Reshaping a nanobody around an exposed tyrosine on a DUF3299 domain-containing protein

An exposed tyrosine is the landmark of this site. It sits in a loop of a DUF3299 domain-containing protein from Burkholderiales, and its broad aromatic ring offers a binder something to rest against, while its hydroxyl group keeps it comfortable in water. The target chain, which may be one domain of a longer protein, reads: MHSPLSPFAPLAARADVVAWSVLTDIKTQIQNRRIVPVYTPAVAALNQKTQRLQGFMVPLGPGEQQRHFLLASVPPTCAFCTPGGPESMVEVRTREPVKYSLNAVVVEGKFHVLQNDPYGLYYRITEAVGVK

Counted sequentially along that chain, the landmark is Tyr119. Near it lie Pro86 and Leu121, a greasy patch that includes Leu60, Leu70 and Met89, and a loop running from Pro75 to Phe80.

The binder is a nanobody, a single antibody domain that usually recognizes its target through three loops, CDR1, CDR2 and CDR3. It too is numbered sequentially, not by an antibody scheme. The starting sequence is: DVQLQASGGGSVQAGGSLRLSCVASQNVSSFLGMGWYRQVPGSQRERVALIILEGTVYAGSVEGRFTISRDNAKNSIYLQMNNLKPEDSAVYYCRAYKGGDYWGQGTQVTVSS

Predicted structure:
């Protein structure tokens, strides 16, 4: 069994996703001339566990079928939305392709709280699949 | 710690083209994101184009007309602006994110009808 969760996401699926407020409510500090995140216990508790996330796709490659993209808290096409940092995005590496959509999508996979990422990312979800 | 120098603004008639440049004090290939924003007086800054990791994102109003690019050898990003319209007139700022948020000084673009 690949996933215990149904591909037909229920109408109450909001309760089964990690809230962006949890991911964005973190502090930073300067360490060795770099800004590094200081994660909360709530964020740390998500690490290395299966999580569902809802957000907007930012493609990292061409084509309709996406295996590598960012999931952002605000639509990437919104010119006036507050610019977000790494706390407001999750790098997604899928097990199966996810079709590009302008609407928010839900993905499920193994969640990683990152340390010392070379690009300064805070979060990644791997082996991710789309959830409806 | 990151310094950004934007240039290439100027005046052009509608339908014309301009190319903006932004030179960074560090290797641009290591940045999480770099992009262009614009602002008219009395308005908030709006995102025009963004390179984030290996992907690009454009505002709907410029998609198909503007192209953002990166030249790692010159530590620069560019914004090629084609088919310019009067509503594209603004001060354009480059922005970089690398563990922190950095802004260049603005460069004025004026498009006359």
């Amino acid at each position: 069994m690949h996933s215990p969760l149904s591909p037909f996401a229920p109408l109450a699926a909001r309760a089964d996703v990690v809230a962006w407020s949890v991911l964005t409510d973190i502090k930073t500090q300067i360490q060795n001339r770099r800004i590094v995140p200081v994660y909360t216990p709530a964020v740390a508790a998500l690490n290395q566990k299966t999580q569902r996330l809802q957000g907007f796709m930012v493609p990292l490659g061409p084509g309709e079928q996406q295996r590598h993209f960012l999931l952002a808290s605000v639509p990437p096409t919104c010119a006036f939305c507050t610019p977000g940092g790494p706390e407001s995005m999750v790098e997604v590496r899928t097990r199966e392709p996810v079709k590009y959509s302008l609407n928010a999508v839900v993905v499920e996979g193994k969640f990683h709280v990152l340390q010392n990422d070379p690009y300064g990312l805070y979060y990644r979800i791997t082996e991710a699949v789309g959830v409806k | 710690d990151v310094q950004l120098q934007a240039s290439g603004g100027g005046s052009v008639q509608a339908g014309g083209s301009l190319r903006l440049s932004c030179v960074a004090s560090q290797n641009v290939s290591s940045f999480l994101g770099m992009g262009w924003y614009r602002q008219v007086p009395g308005s908030q800054r709006e995102r025009v184009a963004l390179i984030i990791l290996e992907g690009t994102v454009y505002a709907g109003s410029v998609e198909g007309r503007f192209t953002i690019s990166r030249d790692n050898a010159k530590n620069s990003i560019y914004l090629q602006m084609n088919n310019l319209k009067p509503e594209d007139s603004a001060v354009y700022y480059c922005r970089a994110y690398k563990g922190g948020d950095y802004w260049g000084q603005g460069t004025q673009v004026t498009v006359s009808s």

In the starting model, Leu32 of CDR1 rests on target residues Pro86, Tyr119 and Leu121. From CDR2, Ile52 covers Leu70 and Met89, Leu53 covers Leu60, Leu70 and Tyr119, and Val57 meets Pro76. Tyr97 of CDR3 leans on Pro86. The framework helps as well: Tyr37 sits against Pro83, Gln44 and Glu46 lie along the loop near Phe80, and the side chain of Arg47 hydrogen-bonds to the backbone of Pro76.

All structures and outcomes here are computed; none has been measured at the bench. Each candidate below is built from the working design, meaning the best one so far, and is compared with it.

The first candidate carries two replacements in CDR3, R95L and G100E. In the starting design, Arg95 makes light contact with target residues Pro83 and Gly84, and Gly100 makes light contact with Ile35. The pair underperforms in silico by a wide margin, so the working design is unchanged. The model no longer settles on a dependable placement for the binder. One replacement removes a positive charge and the other adds a negative one, so altered charge may contribute, but the two effects cannot be separated.

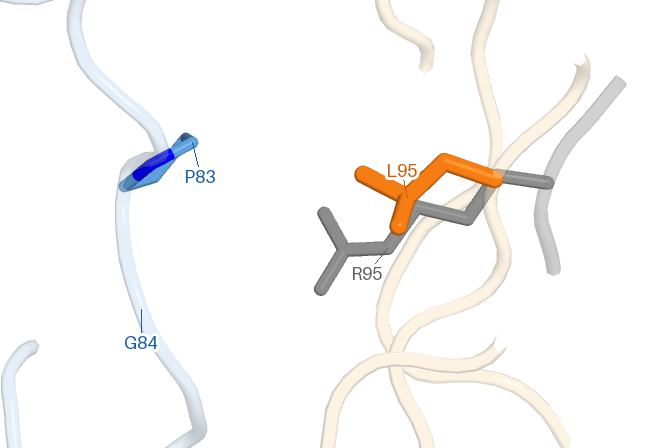
Close-up of R95L near target residues Pro83 and Gly84, with the old side chain in gray, the new one in orange and the target in blue. The close-ups each come from a single predicted structure, whose polar contacts are dashed; the text counts only contacts that most of the models share.

The next candidate combines F31D in CDR1 with G55L in CDR2. Phe31 lightly touches Tyr119 of the target, and Gly55 lies close to Pro59 and Leu60. Together the replacements are predicted to be severely damaging, and the working design stays in place. Again no trustworthy pose emerges. Aspartate swaps an aromatic ring for a charge beside a tyrosine, which is a plausible source of trouble, but leucine at 55 could equally be responsible.

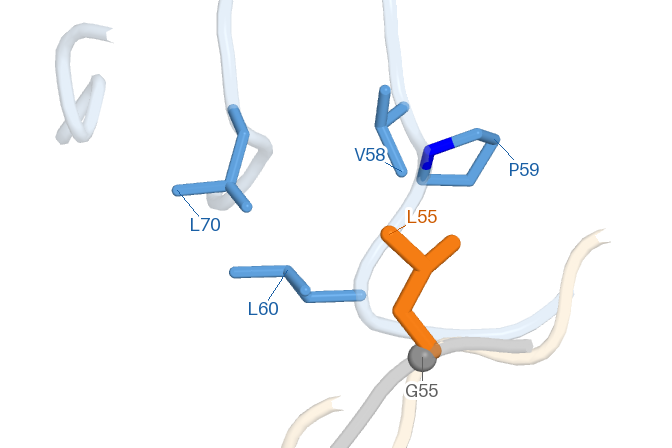
Close-up of G55L, laid onto the earlier design's pose, with target residues Val58, Pro59, Leu60 and Leu70.

S29I in CDR1 and R95T in CDR3 make up another candidate. Ser29 brushes Tyr119, while Arg95 has its slight contact with Pro83 and Gly84. By the score this candidate is far inferior, and it is set aside. The binder's position on the target becomes uncertain. Such light starting contacts do not explain so large a loss, and the pairing leaves open which replacement matters.

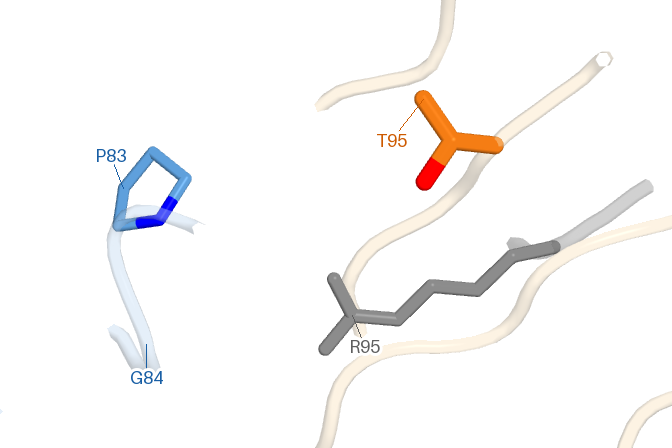
Close-up of R95T with target residues Pro83 and Gly84.

A further candidate joins T56I in CDR2 to G99N in CDR3. Thr56 grazes Pro59 on the target, and Gly99 grazes Ile35. This candidate outperforms the working design in silico and takes its place. Asn99 now forms a backbone-to-backbone hydrogen bond with Ile35, whereas Ile56 has no lasting contact with the target. The new bond may help to anchor CDR3, though the gain belongs to the pair and cannot be assigned to either member.

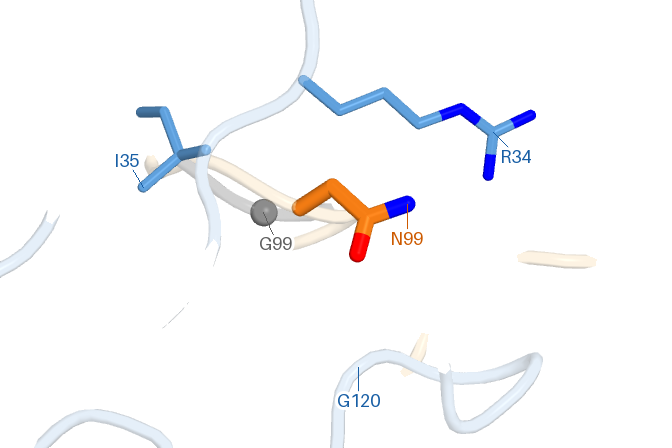
Close-up of G99N with target residues Arg34, Ile35 and Gly120.

G55V changes a single CDR2 residue of the new working design. Gly55, with no side chain of its own, lies lightly against target residues Pro59 and Leu60. The replacement is predicted to be highly damaging, and it is not carried forward. The model loses confidence in where the binder sits. Since valine is the only change, the likely reason is its added bulk at a place where glycine fits.

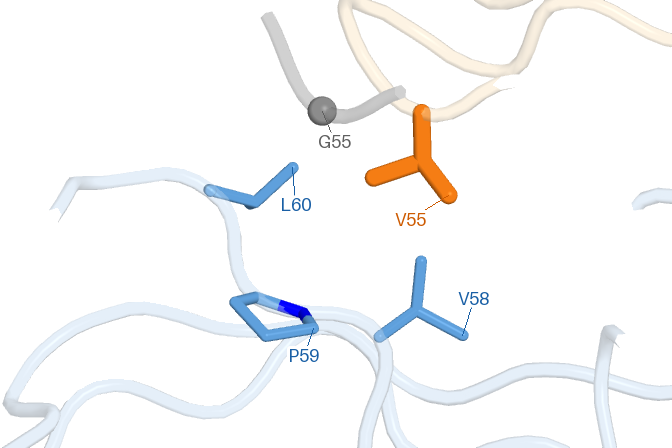
Close-up of G55V with target residues Val58, Pro59 and Leu60.

The following candidate pairs F31G in CDR1 with G100L in CDR3. Phe31 makes only a light contact with Tyr119, and Gly100 only a light one with Ile35. The pair is superior by the score and becomes the working design. Gly31 keeps the slight contact with Tyr119, while Leu100 now lies against Ile30, Arg33, Arg34 and Ile35 of the target. Elsewhere, the binder's Asp1 forms a salt bridge with Arg33, Val57 reaches Val58, and Leu32 gains Pro86 but gives up Tyr119. The larger nonpolar surface of leucine probably helps, although F31G arrived with it and may share the credit.

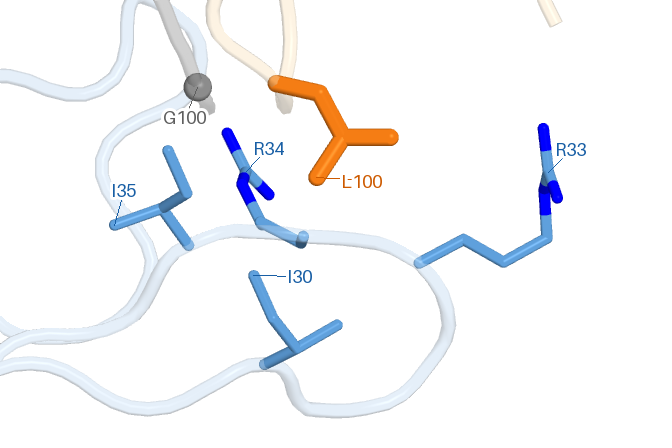
Close-up of G100L with target residues Ile30, Arg33, Arg34 and Ile35.

I52L in CDR2 and K98R in CDR3 are both mild replacements on paper. Ile52 covers Leu70 and Met89 of the target, while Lys98 has no steady contact with it. The candidate nevertheless underperforms in silico by a large margin, and the working design remains. No reliable pose is found. Leucine has the same size and greasiness as isoleucine but a different shape, which might matter under Leu70 and Met89; the contacts alone do not settle it, and K98R cannot be excluded.

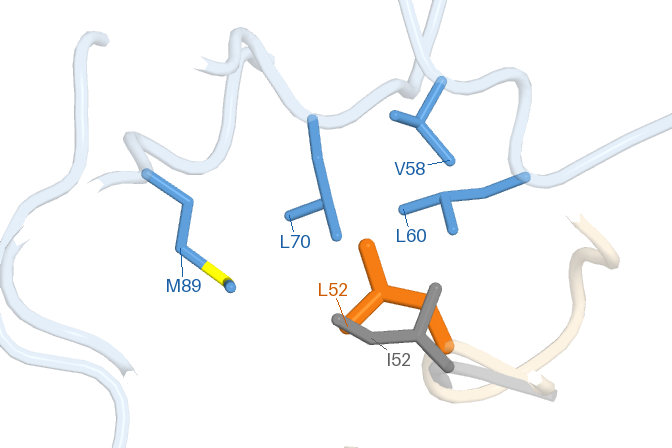
Close-up of I52L, laid onto the earlier design's pose, with target residues Val58, Leu60, Leu70 and Met89.

G33F is a single replacement in CDR1. Gly33 has no steady contact with the target. Phenylalanine here is predicted to be advantageous, and the candidate becomes the working design. Phe33 lightly touches Gly84 and Gly85, and neighboring Leu32 is again in contact with Tyr119. A plausible reason is that the aromatic ring adds nonpolar surface where glycine offered none.

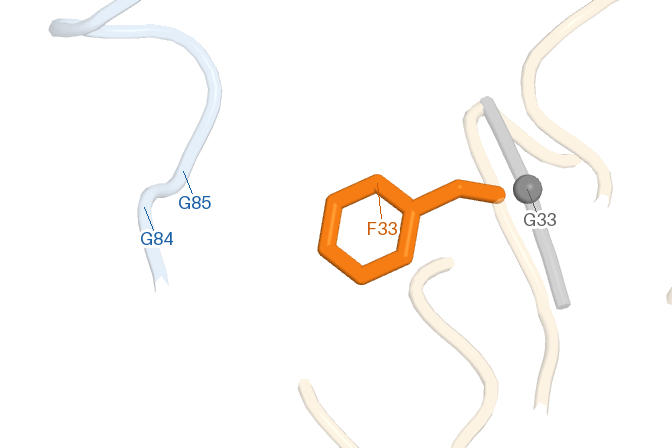
Close-up of G33F with target residues Gly84 and Gly85.

Two CDR3 replacements come next, N99W and D101Y. Asn99 lies against Arg34 of the target and holds the backbone hydrogen bond with Ile35; Asp101 lightly touches Ile35. The candidate is far inferior by the score, and the working design is retained. The model offers no convincing pose. Two bulky aromatic side chains may be too much for this part of the interface, but the result does not say which one does the harm.

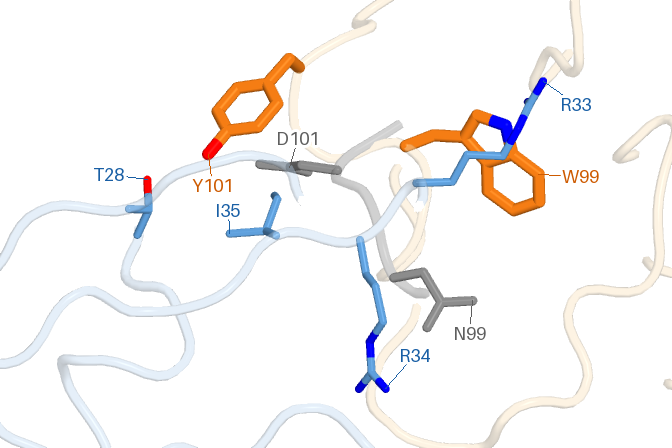
Close-up of N99W and D101Y, laid onto the earlier design's pose, with target residues Thr28, Arg33, Arg34 and Ile35.

V57I enlarges a CDR2 side chain by one carbon. Val57 sits against Val58 and Pro76 of the target. The replacement is predicted to be tolerated, with a score about level with that of the working design, which is kept. Ile57 makes the same two contacts. The model does lose the salt bridge between the binder's Asp1 and the target's Arg33, along with the packing of Arg47 on Pro76. The likely reason for the even result is that the two side chains are so alike in size and polarity.

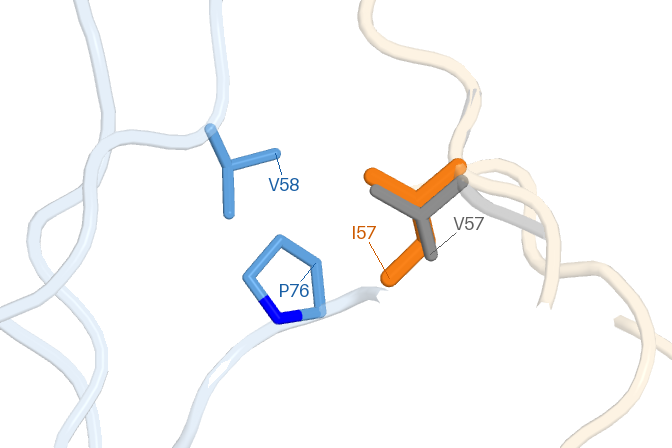
Close-up of V57I with target residues Val58 and Pro76.

Another candidate carries F33H in CDR1 and L100W in CDR3. Phe33 lightly touches target residues Gly84 and Gly85, and Leu100 covers Ile30, Arg33 and Arg34. The combination underperforms in silico by a wide margin and is dropped. His33 now meets Pro83, and its side chain hydrogen-bonds to the backbone of Gly84, but Trp100 rests only on Ile35. The whole binder shifts, Asp1 loses its salt bridge with Arg33, and Leu32 trades Tyr119 for Met89. The greater size of tryptophan may contribute to the shift, though histidine could be just as responsible.

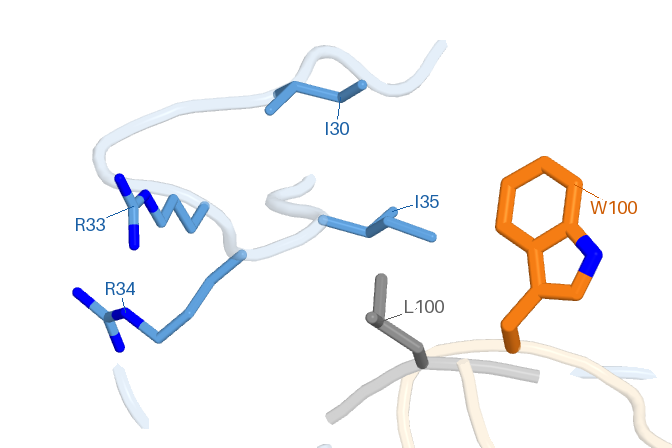
Close-up of L100W with target residues Ile30, Arg33, Arg34 and Ile35.

N99G and L100G strip two neighboring side chains from CDR3. Asn99 lies against Arg34 and bonds through its backbone to Ile35, and Leu100 covers Ile30, Arg33 and Arg34. Their joint removal is predicted to be severely damaging, and the working design stands. The backbone hydrogen bond to Ile35 survives, but Gly100 only grazes that residue, and Tyr97 no longer reaches it. Loss of side-chain surface is the probable reason, shared in unknown proportion between the two positions.

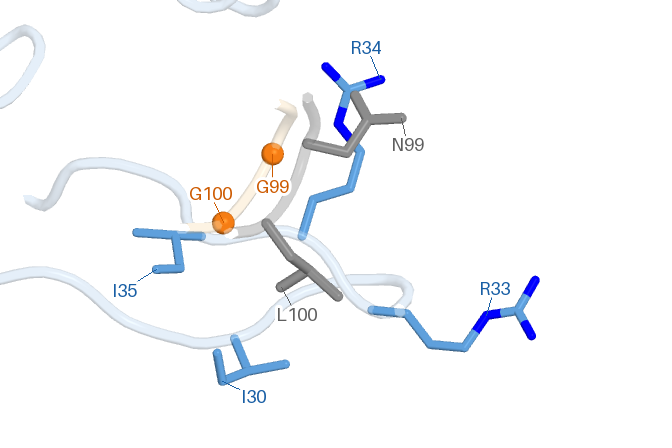
Close-up of N99G and L100G with target residues Ile30, Arg33, Arg34 and Ile35.

G31I puts a branched, greasy side chain into CDR1. Gly31 makes a light contact with Tyr119 of the target. The candidate is plainly inferior by the score, though it does not collapse, and glycine is kept. Ile31 touches Tyr119 no more firmly than glycine did. Arg47 gains hydrogen bonds with Cys78 and Ala79, while Leu100 loses Arg34. The likely reason is that the extra bulk at 31 earns no firm contact of its own, but the contacts explain the drop only in part.

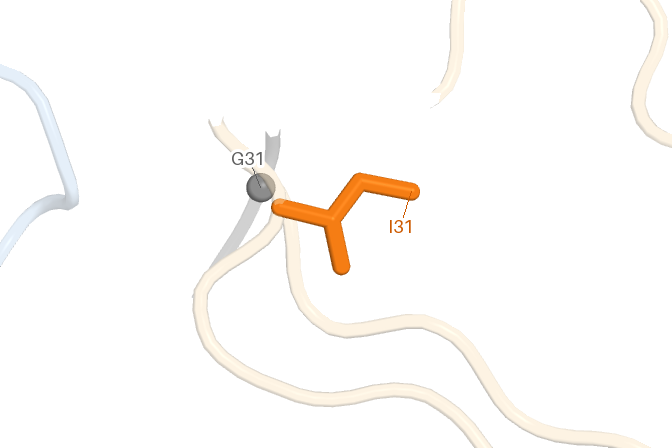
Close-up of G31I, where no target residue is close enough to be drawn.

F33W exchanges one aromatic residue for a larger one. Phe33 has its light contacts with Gly84 and Gly85 of the target. Tryptophan is predicted to be highly damaging, and phenylalanine remains in the working design. Locally, Trp33 seems to do more: it packs against Pro83, and its side chain hydrogen-bonds to the backbone of Gly84. Yet the binder shifts as a whole, losing the Asp1 salt bridge with Arg33, the contact of Leu32 with Tyr119 and that of Tyr37 with Pro83. The greater size of tryptophan is the likely cause.

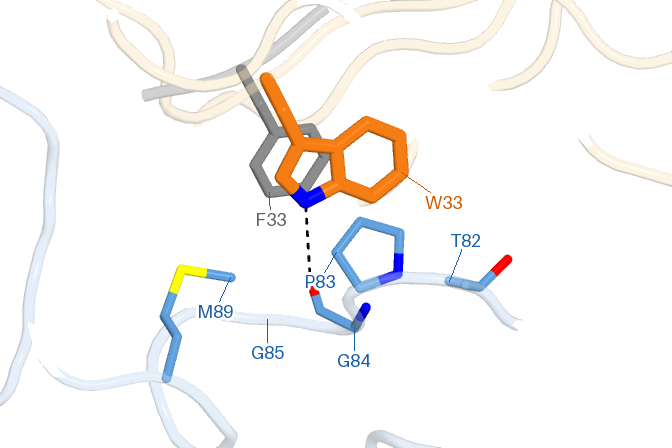
Close-up of F33W with target residues Thr82, Pro83, Gly84, Gly85 and Met89.

R95M and L100G are tried together in CDR3. Arg95 lightly touches Pro83 and Gly84, and Leu100 covers Ile30, Arg33 and Arg34 of the target. The candidate is far inferior by the score, and the working design does not change. Neither Met95 nor Gly100 holds a steady contact with the target. Tyr97 also lets go of Ile35, and the backbone bond between Asn99 and Ile35 disappears. Losing the nonpolar surface of leucine probably matters, but loss of the arginine's charge may matter too.

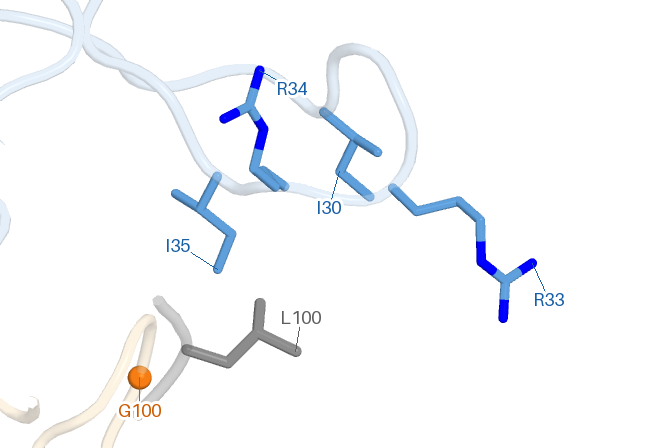
Close-up of L100G with target residues Ile30, Arg33, Arg34 and Ile35.

S30N replaces one small polar CDR1 residue with a slightly larger one. Ser30 lightly touches Tyr119 of the target. The replacement is predicted to be tolerated, scoring about the same, and the working design is kept. Asn30 still only brushes Tyr119, while the side chain of Arg47 gains a hydrogen bond to the backbone of Pro75. The similar polarity of the two residues probably accounts for the small effect.

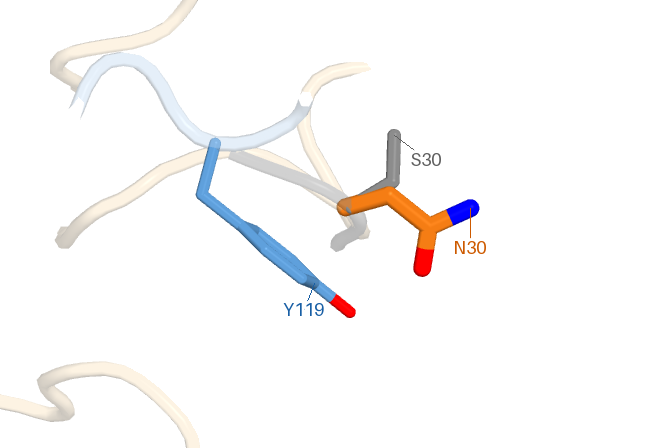
Close-up of S30N with target residue Tyr119.

That was the last candidate. The best design overall is the one that took the lead with G33F. It carries T56I, G99N, F31G, G100L and G33F, is far superior to the starting design by the score, and has a confidently predicted interface. Its sequence is: DVQLQASGGGSVQAGGSLRLSCVASQNVSSGLFMGWYRQVPGSQRERVALIILEGIVYAGSVEGRFTISRDNAKNSIYLQMNNLKPEDSAVYYCRAYKNLDYWGQGTQVTVSS

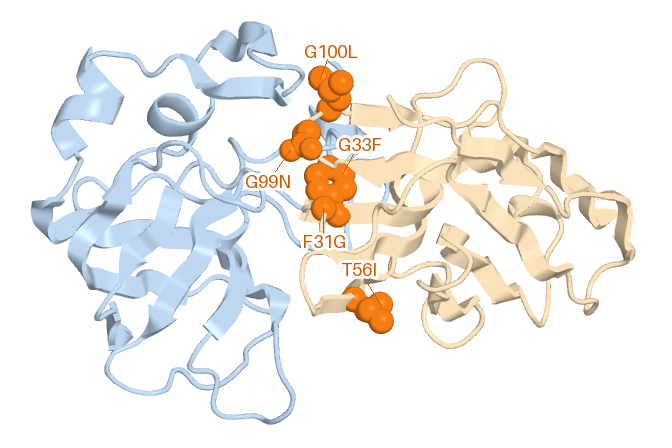
The whole final complex, with the target in pale blue, the binder in pale orange and the side chains that differ from the start shown as orange spheres.

For this target, the predictions favor a binder with a nonpolar center. Leu32 and Leu53 meet the landmark Tyr119, Ile52 covers Leu70 and Met89, and Val57 sits against Val58 and Pro76, where isoleucine serves about as well. Ile52 was changed only alongside K98R, so its importance is likely but not isolated.

In CDR3, the predictions favor a medium-sized nonpolar side chain at 100, where leucine spans Ile30, Arg33 and Arg34. Glutamate, tryptophan and glycine there all appeared in failing candidates, though always with a partner. Asparagine at 99 is favored over tryptophan or glycine with the same reservation. Arginine at 95 also looks worth keeping, since all three candidates that replaced it fell far behind, but each carried a second change.

The clearest lessons come from single replacements. Position 55 wants glycine, because valine alone undoes the predicted pose. Position 33 wants phenylalanine, which beats both glycine and tryptophan. Position 31 does better with glycine than with isoleucine, and position 30 accepts serine or asparagine. The benefit of T56I remains unresolved.

What to avoid, on these predictions, is bulk at 55 and an oversized ring at 33. F33W carries the broader warning: a side chain can gain contacts of its own and still cost the design, if the rest of the interface has to move to make room for it.